# A helical minibinder against an Hpt domain-containing protein

A methionine on the target lay within reach of both helices of the starting binder, in a hydrophobic patch bordered by charged residues. The target was an Hpt domain-containing protein from Micrococcaceae, and the minibinder was 65 residues long. All structures and binding effects described here were computed, and would need confirming by experiment.

Target sequence: MRWVEPDILAELEAELDGPELALGFARDYASLWDQRFSRLAAAVHTEDRPIALDAVISLRIASTMVGGIRLSVLAQALEDAIRRSDFVQGQALLATLAEHGVRTVSELQANYILKKRLTLQ

Starting binder sequence: MTEKEKILERAEKFVEKVLRIAEKQLEEGGEEALGFDIIFATDAMTSVANVVIEFIKEEEEKAKQ

Computed backbone of the complex, before any changes:
């Protein structure tokens, strides 16, 4: 079961004519995951629609960029619920989103970030 | 082209990509999504700055050896 689609980061590297920015973005994505999720979760719990929408869209787009496609699909479902002001459904999705996020970050770290760091040395 | 010029050119391409994504999402999200581009763009620009700074520090360290 794949959480990170490797072709996406490979295509980003090719577009940028080098691996440095893609690796930096992936590394920062992994390190910021807890902060991004916490901000989103807090906004959902307080039913702050503008903040929750900004947080979930930012999270969805960043997830797509690092190849976290399964995570971005779930983020889209949460985004749709937030747009409807359905915070009951929004809160119900948070646990699964957190689990998907941990899986995505773990795979990104193991299969891209660590491997790329060793190759560039 | 120097290594510094190469990393700056790559950083410029990434910034342009980030701005295109933000503009597209702003059009699709309308006025409700106005804050997302700040969050996304700020995080992406911070990543760019860190990569460029680390790269330049590594090039300076190589020159001392």
């Amino acid at each position: 079961m794949r959480w990170v689609e490797p072709d996406i980061l490979a295509e980003l590297e090719a577009e940028l004519d080098g691996p440095e920015l893609a690796l930096g973005f992936a590394r920062d994505y992994a390190s910021l995951w807890d902060q991004r999720f916490s901000r989103l979760a807090a906004a959902v719990h307080t039913e702050d629609r503008p903040i929750a929408l900004d947080a979930v869209i930012s999270l969805r787009i960043a997830s797509t960029m690092v190849g976290g496609i399964r995570l971005s699909v779930l983020a889209q479902a949460l985004e749709d619920a937030i747009r409807r002001s359905d915070f009951v459904q929004g809160q119900a999705l948070l646990a699964t989103l957190a689990e998907h996020g941990v899986r995505t970050v773990s795979e990104l770290q193991a299969n891209y970030i660590l491997k790329k760091r060793l190759t560039l040395q | 082209m120097t290594e510094k010029e190469k990393i700056l050119e790559r950083a410029e391409k990434f910034v342009e990509k980030v701005l295109r994504i933000a503009e597209k999402q702003l059009e699709e999200g309308g006025e409700e999504a106005l804050g997302f581009d700040i969050i996304f763009a700020t995080d992406a620009m911070t990543s760019v700055a860190n990569v460029v700074i680390e790269f330049i520090k590594e090039e300076e360290e190589k020159a001392k050896q």

Each round made a change to the baseline, meaning the best design so far, and was judged against it.

## The hydrophobic patch and the Glu20 edge

Round 1 made p.Phe40Trp in binder helix 2, where phenylalanine rested against target Ile61 and Met65. In this variant, the binder's predicted hold on the target was weaker, and the change was dropped. Tryptophan kept both contacts and also met target Ser58, but binder Lys13 lost target Leu16, and binder Phe14 lost target Leu12. The larger ring may have eased helix 1 away.

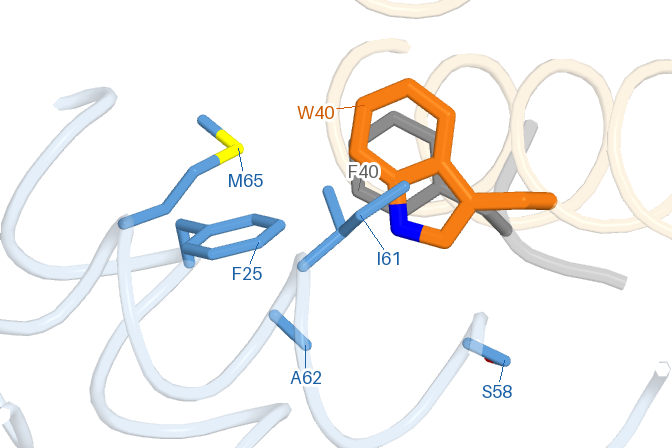
Close-up of p.Phe40Trp, with the old side chain gray, the new one orange, and target Phe25, Ser58, Ile61, Ala62 and Met65 blue. These views use one predicted model apiece and draw its polar contacts as dashes; a bond that most other predictions lack is treated as absent in the text.

Round 2 made p.Arg10His in helix 1. The arginine lay along target loop residues Asp17 and Gly18, hydrogen-bonded to the Asp17 backbone and formed a salt bridge with target Glu20. The computed annotation was strongly affinity-reducing, so arginine stayed. The variant could not be placed reliably on the target. A short, rigid histidine may have been unable to reach the loop backbone.

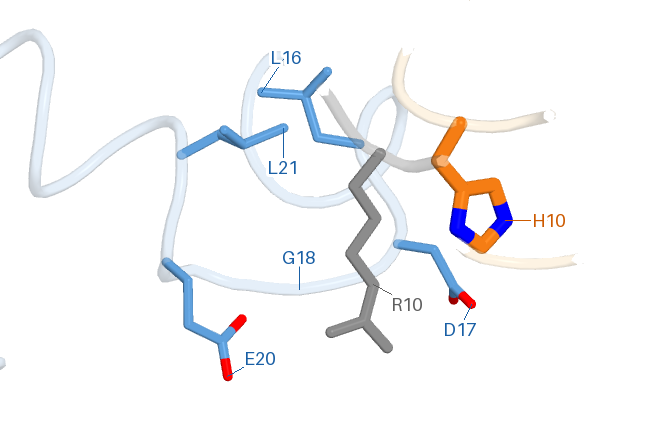
The p.Arg10His change beside target Leu16, Asp17, Gly18, Glu20 and Leu21.

Round 3 made p.Phe55Val late in helix 2, where the ring only grazed target Glu20. The predicted affinity class was improved, and the change entered the baseline. Valine made equally little contact with Glu20, so the contacts did not explain the gain.

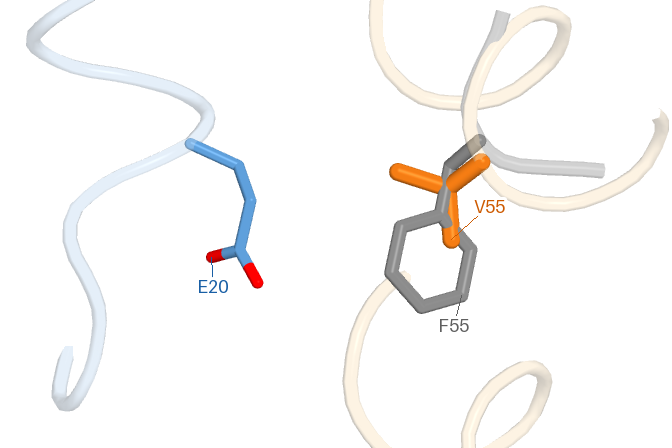
The p.Phe55Val change near target Glu20.

## Along the face of helix 2

Round 4 made p.Ala33His near the start of helix 2, where alanine sat against target Leu53. The change appeared detrimental to modelled binding and was set aside. Histidine touched target Leu53 and Ile57 and hydrogen-bonded to Arg83, while the backbone of binder Phe36 gained a bond to target Ser58. However, binder Gly35 lost its backbone bond to target Asp54, and binder Phe14 lost target Leu12. The added bulk probably shifted the binder at a cost the new contacts did not repay.

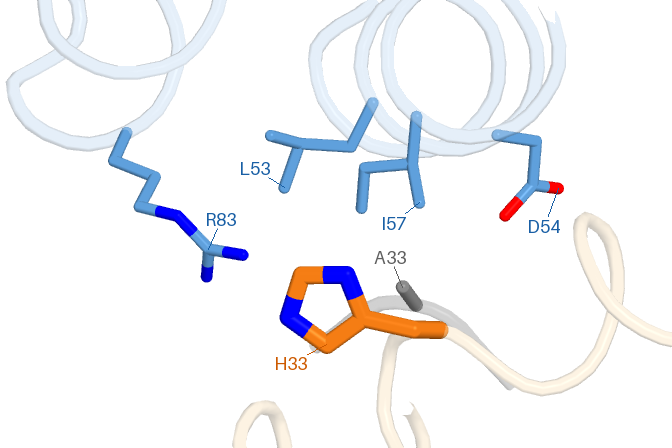
The p.Ala33His change among target Leu53, Asp54, Ile57 and Arg83.

Round 5 made p.Val48Ala, replacing a side chain that leaned on target Leu21. With it in place, the binder was predicted to outperform the baseline, and the change was carried forward. Alanine scarcely reached Leu21. Close packing here seemed dispensable, although the contacts did not show why alanine did better.

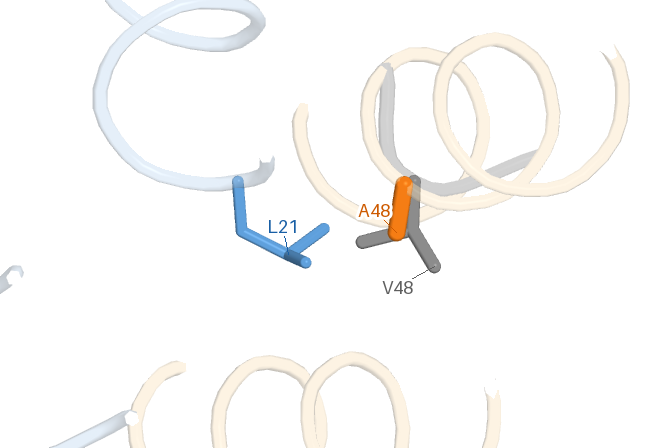
The p.Val48Ala change next to target Leu21.

Round 6 made p.Glu32Tyr, replacing a glutamate that formed salt bridges with target Arg49 and Arg83. Predicted binding stayed level, and the baseline kept glutamate. Tyrosine lost those bridges and only brushed Arg83. Salt bridges open to water often contribute little net energy, which may have been the case here.

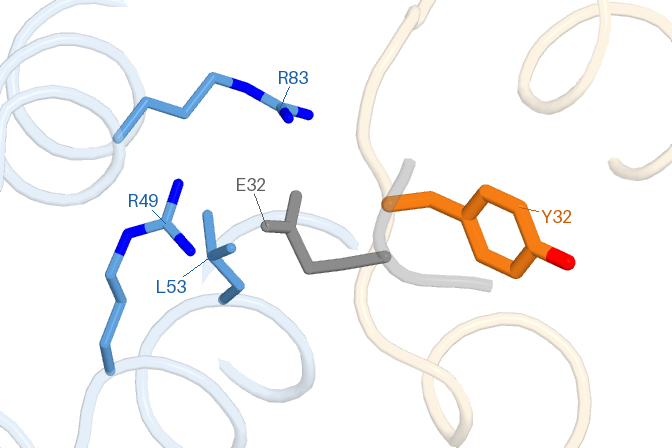
The p.Glu32Tyr change with target Arg49, Leu53 and Arg83.

Round 7 made p.Asp43Tyr in the middle of helix 2, where aspartate paired with the charge of target Arg36. In this variant, the binder's computed hold was far weaker, so aspartate remained. No dependable bound arrangement emerged. The lost salt bridge, the bulk of the ring or both could have been responsible.

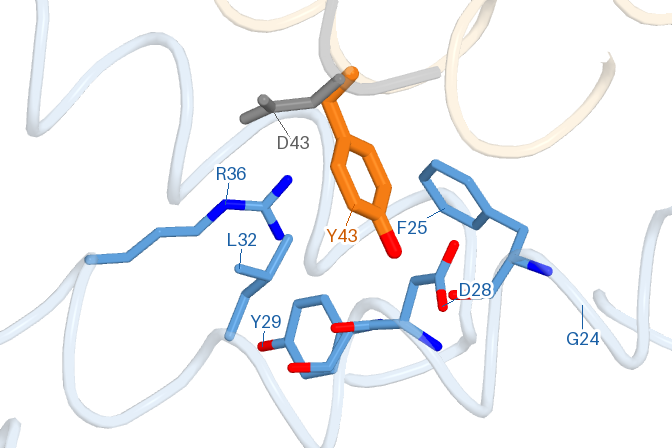
The p.Asp43Tyr variant laid onto the baseline's pose, with target Gly24, Phe25, Asp28, Tyr29, Leu32 and Arg36.

Round 8 made p.Phe36Gly. The phenylalanine covered target Ile57, Ser58 and Ile61, and its backbone hydrogen-bonded to target Asp54. The predicted annotation was strongly affinity-enhancing, and the change joined the baseline. Glycine itself hardly met the target, and binder Gln25 lost target Ile57. Elsewhere, the backbone of binder Gly29 bonded to target Arg83, binder Ile39 reached target Ser58, and binder Phe40 reached target Phe25. The ring had probably acted as a wedge, and removing it let its neighbours settle closer.

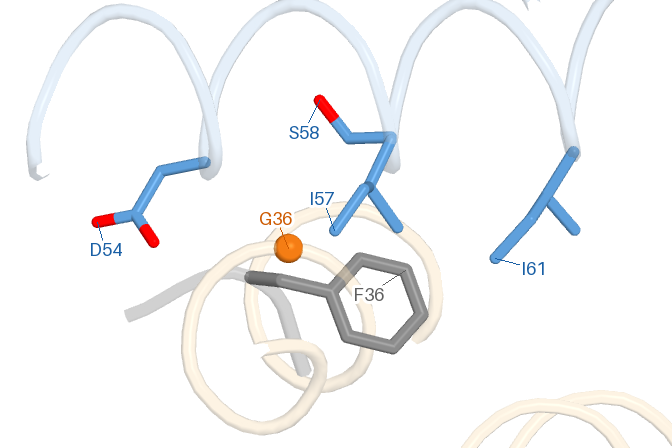
The p.Phe36Gly change facing target Asp54, Ile57, Ser58 and Ile61.

## Around target Leu21, Phe25 and the Asp17 loop

Round 9 made p.Ala11Gln in helix 1, where alanine made only glancing contact with target Leu21. The modelled affinity class was severely compromised, and alanine was retained. The variant had no well-defined position on the target. Alanine may have occupied a space too tight for a longer, polar side chain.

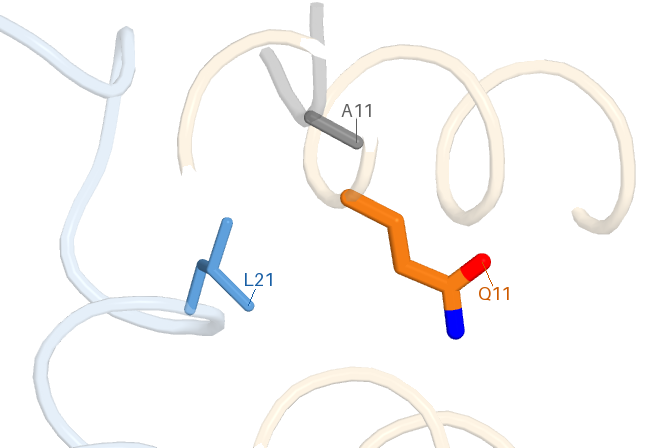
The p.Ala11Gln change beside target Leu21.

Round 10 made p.Phe14Trp, at a helix 1 ring nestled among target Leu12, Leu16, Leu21, Phe25 and Met65. The change appeared inconsequential for predicted binding and was not adopted. Tryptophan kept the same partners, although binder Phe40 lost target Phe25. This hydrophobic pocket seemed to accept either aromatic ring without rewarding the extra size.

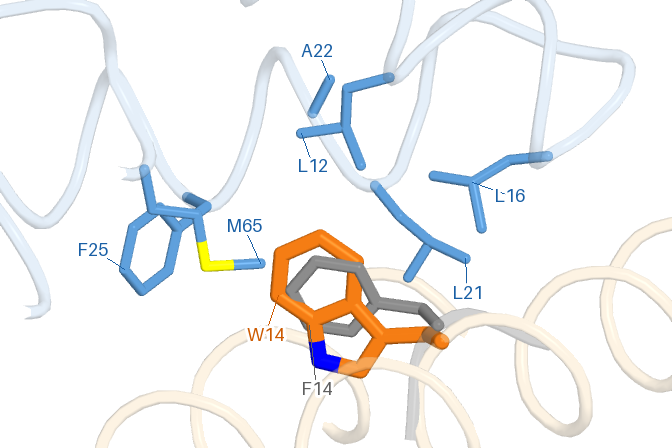
The p.Phe14Trp change among target Leu12, Leu16, Leu21, Ala22, Phe25 and Met65.

Round 11 made p.Ala44Val in helix 2, where the alanine methyl group met target Phe25. With valine in place, the binder was predicted to underperform the baseline by a wide margin, and the change was discarded. Valine held no consistent target contact. Binder Ile7 lost target Glu20, binder Arg10 lost target Gly18, and binder Gly29 lost its bond to target Arg83, while binder Lys17 gained target Met65. Such scattered effects suggested that the branched side chain did not fit against Phe25 and displaced the binder.

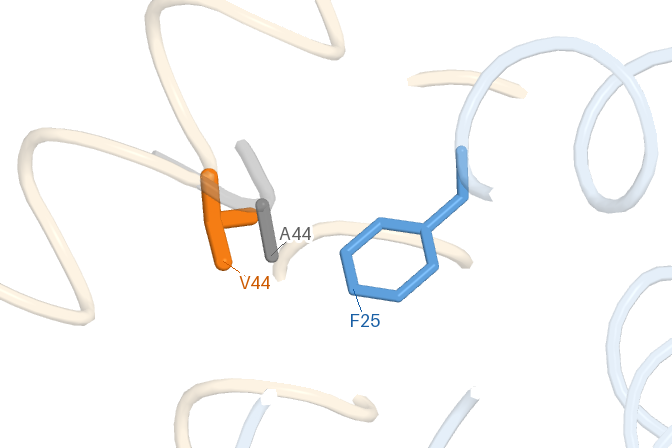
The p.Ala44Val change opposite target Phe25.

Round 12 made p.Arg10Gln, at the arginine that engaged target Asp17, Gly18 and Glu20. Computed binding stayed level, and the baseline was left as it was. Glutamine preserved the hydrogen bond to the Asp17 backbone but gave up the loop packing and the salt bridge, and binder Ile7 lost target Glu20. Set beside the histidine result, this suggested that a flexible hydrogen-bond donor mattered more than positive charge.

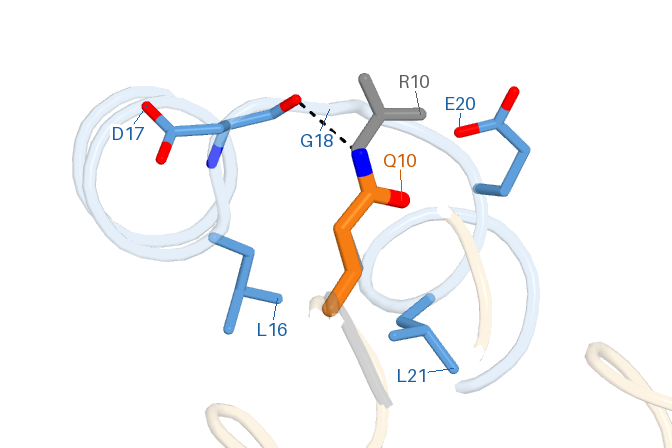
The p.Arg10Gln change with target Leu16, Asp17, Gly18, Glu20 and Leu21.

## Helix 2 and the borders of the patch

Round 13 made p.Ile39Val, shortening a side chain that lay against target Asp54 and Ser58. In this variant, the binder's expected hold was essentially unchanged, and isoleucine stayed. Valine kept only Ser58, so the Asp54 contact probably contributed little.

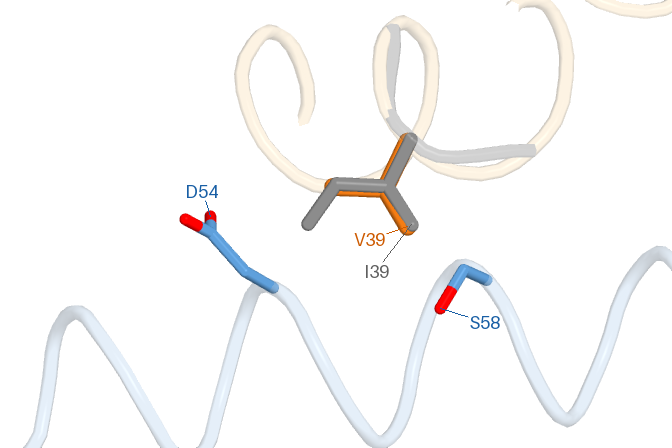
The p.Ile39Val change near target Asp54 and Ser58.

Round 14 made p.Ile39Ser, replacing the same isoleucine over target Asp54 and Ser58 with a small polar residue. The computed annotation was affinity-neutral, and the change was not kept. Serine only skimmed Ser58, while the backbone of binder Phe40 gained a hydrogen bond to that target residue. This polar stretch of the target apparently did not need a hydrophobic partner.

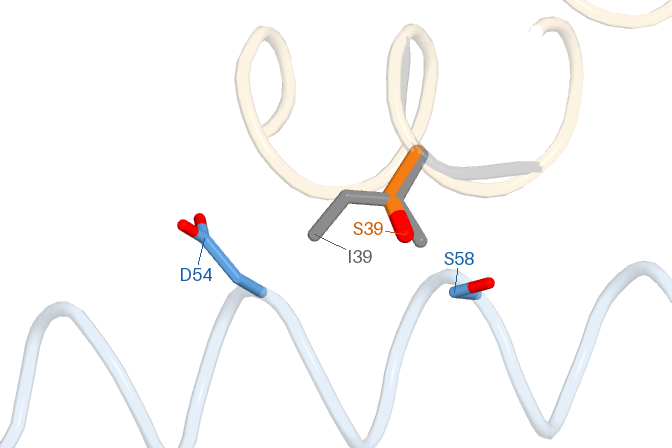
The p.Ile39Ser change near target Asp54 and Ser58.

Round 15 made p.Glu32Gln. In this baseline, the glutamate bridged to target Arg49 and Arg83 and also rested on Leu53. The predicted affinity class was unaltered, so glutamate remained. Glutamine made just a hydrogen bond to Arg49. As with tyrosine, the result implied that negative charge was optional here.

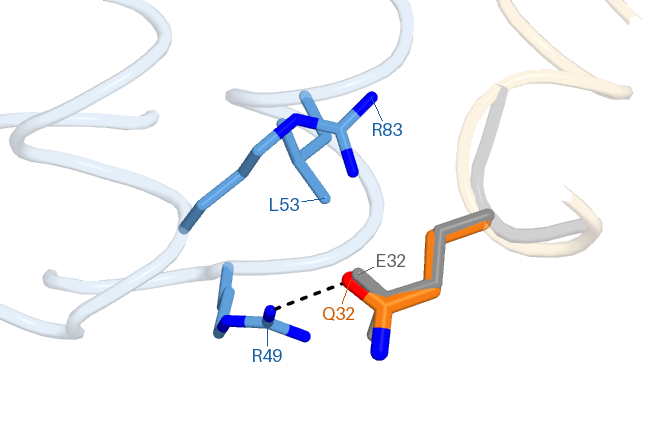
The p.Glu32Gln change beside target Arg49, Leu53 and Arg83.

Round 16 made p.Ala48Thr, where alanine lay almost out of reach of target Leu21. The change appeared inconsequential for modelled binding, and alanine was kept. Threonine restored packing against Leu21, while binder Ser47 stopped packing against target Phe25. Since threonine is about as large as valine, size alone seemed unlikely to explain valine's poorer showing, and polarity may have played a part.

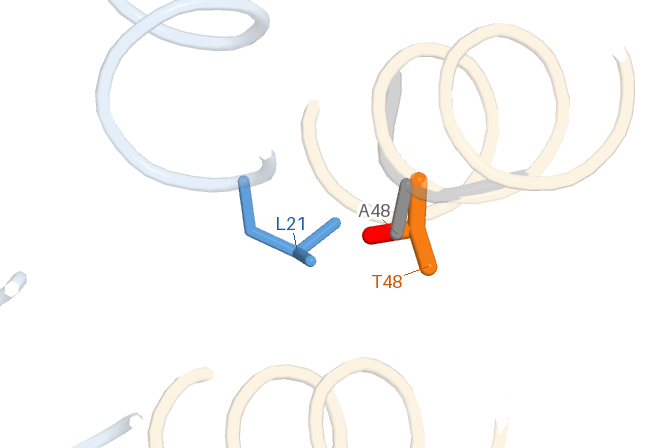
The p.Ala48Thr change next to target Leu21.

Round 17 made p.Glu54Arg, reversing the charge of a residue that formed a salt bridge with target Arg27. With it in place, the binder roughly matched the baseline in predicted affinity, and the change was not taken up. The new arginine sat near the like charge of Arg27, and binder Arg10 gained packing against target Glu20. Water and side-chain flexibility may have softened the repulsion.

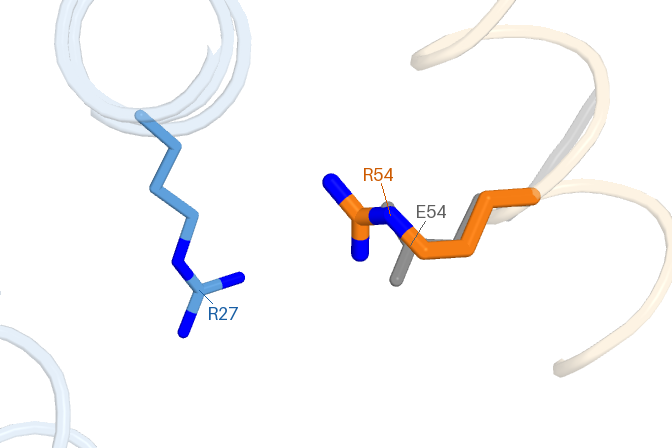
The p.Glu54Arg change near target Arg27.

## The whole interface

The best design carried p.Phe36Gly + p.Val48Ala + p.Phe55Val. It was predicted to bind far better than the start, and its interface was modelled with confidence.

Final binder sequence: MTEKEKILERAEKFVEKVLRIAEKQLEEGGEEALGGDIIFATDAMTSAANVVIEVIKEEEEKAKQ

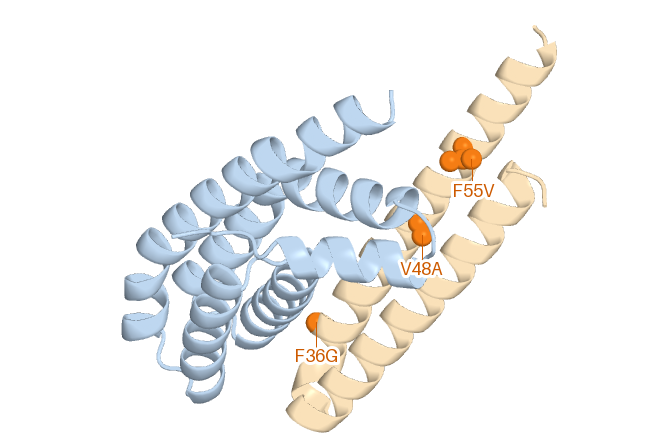
The final complex, with the target pale blue, the binder pale orange and the side chains that differ from the start as orange spheres.

The predictions favored an aromatic core, with binder Phe14 and Phe40 covering the hydrophobic surface around target Phe25 and Met65. Tryptophan was tolerated at binder position 14 but unfavorable at 40. Around this core, they favored a flexible donor, arginine or glutamine, at position 10 for the target's Asp17 backbone, and aspartate over tyrosine at 43, opposite target Arg36. Binder Lys13, Lys17, Gln25 and Ser47 also made polar contacts, but were never varied.

Elsewhere on the binder, the predictions favored small side chains: glycine at 36, alanine at 11, 33 and 44, alanine or threonine at 48, and valine over phenylalanine at 55. Positions 32, 39 and 54 tolerated every replacement tried, even when salt bridges were lost. The main things to avoid were histidine at 10, tyrosine at 43, and bulk at 11, 33, 36 or 44, where the helices appeared to need a close approach to the target.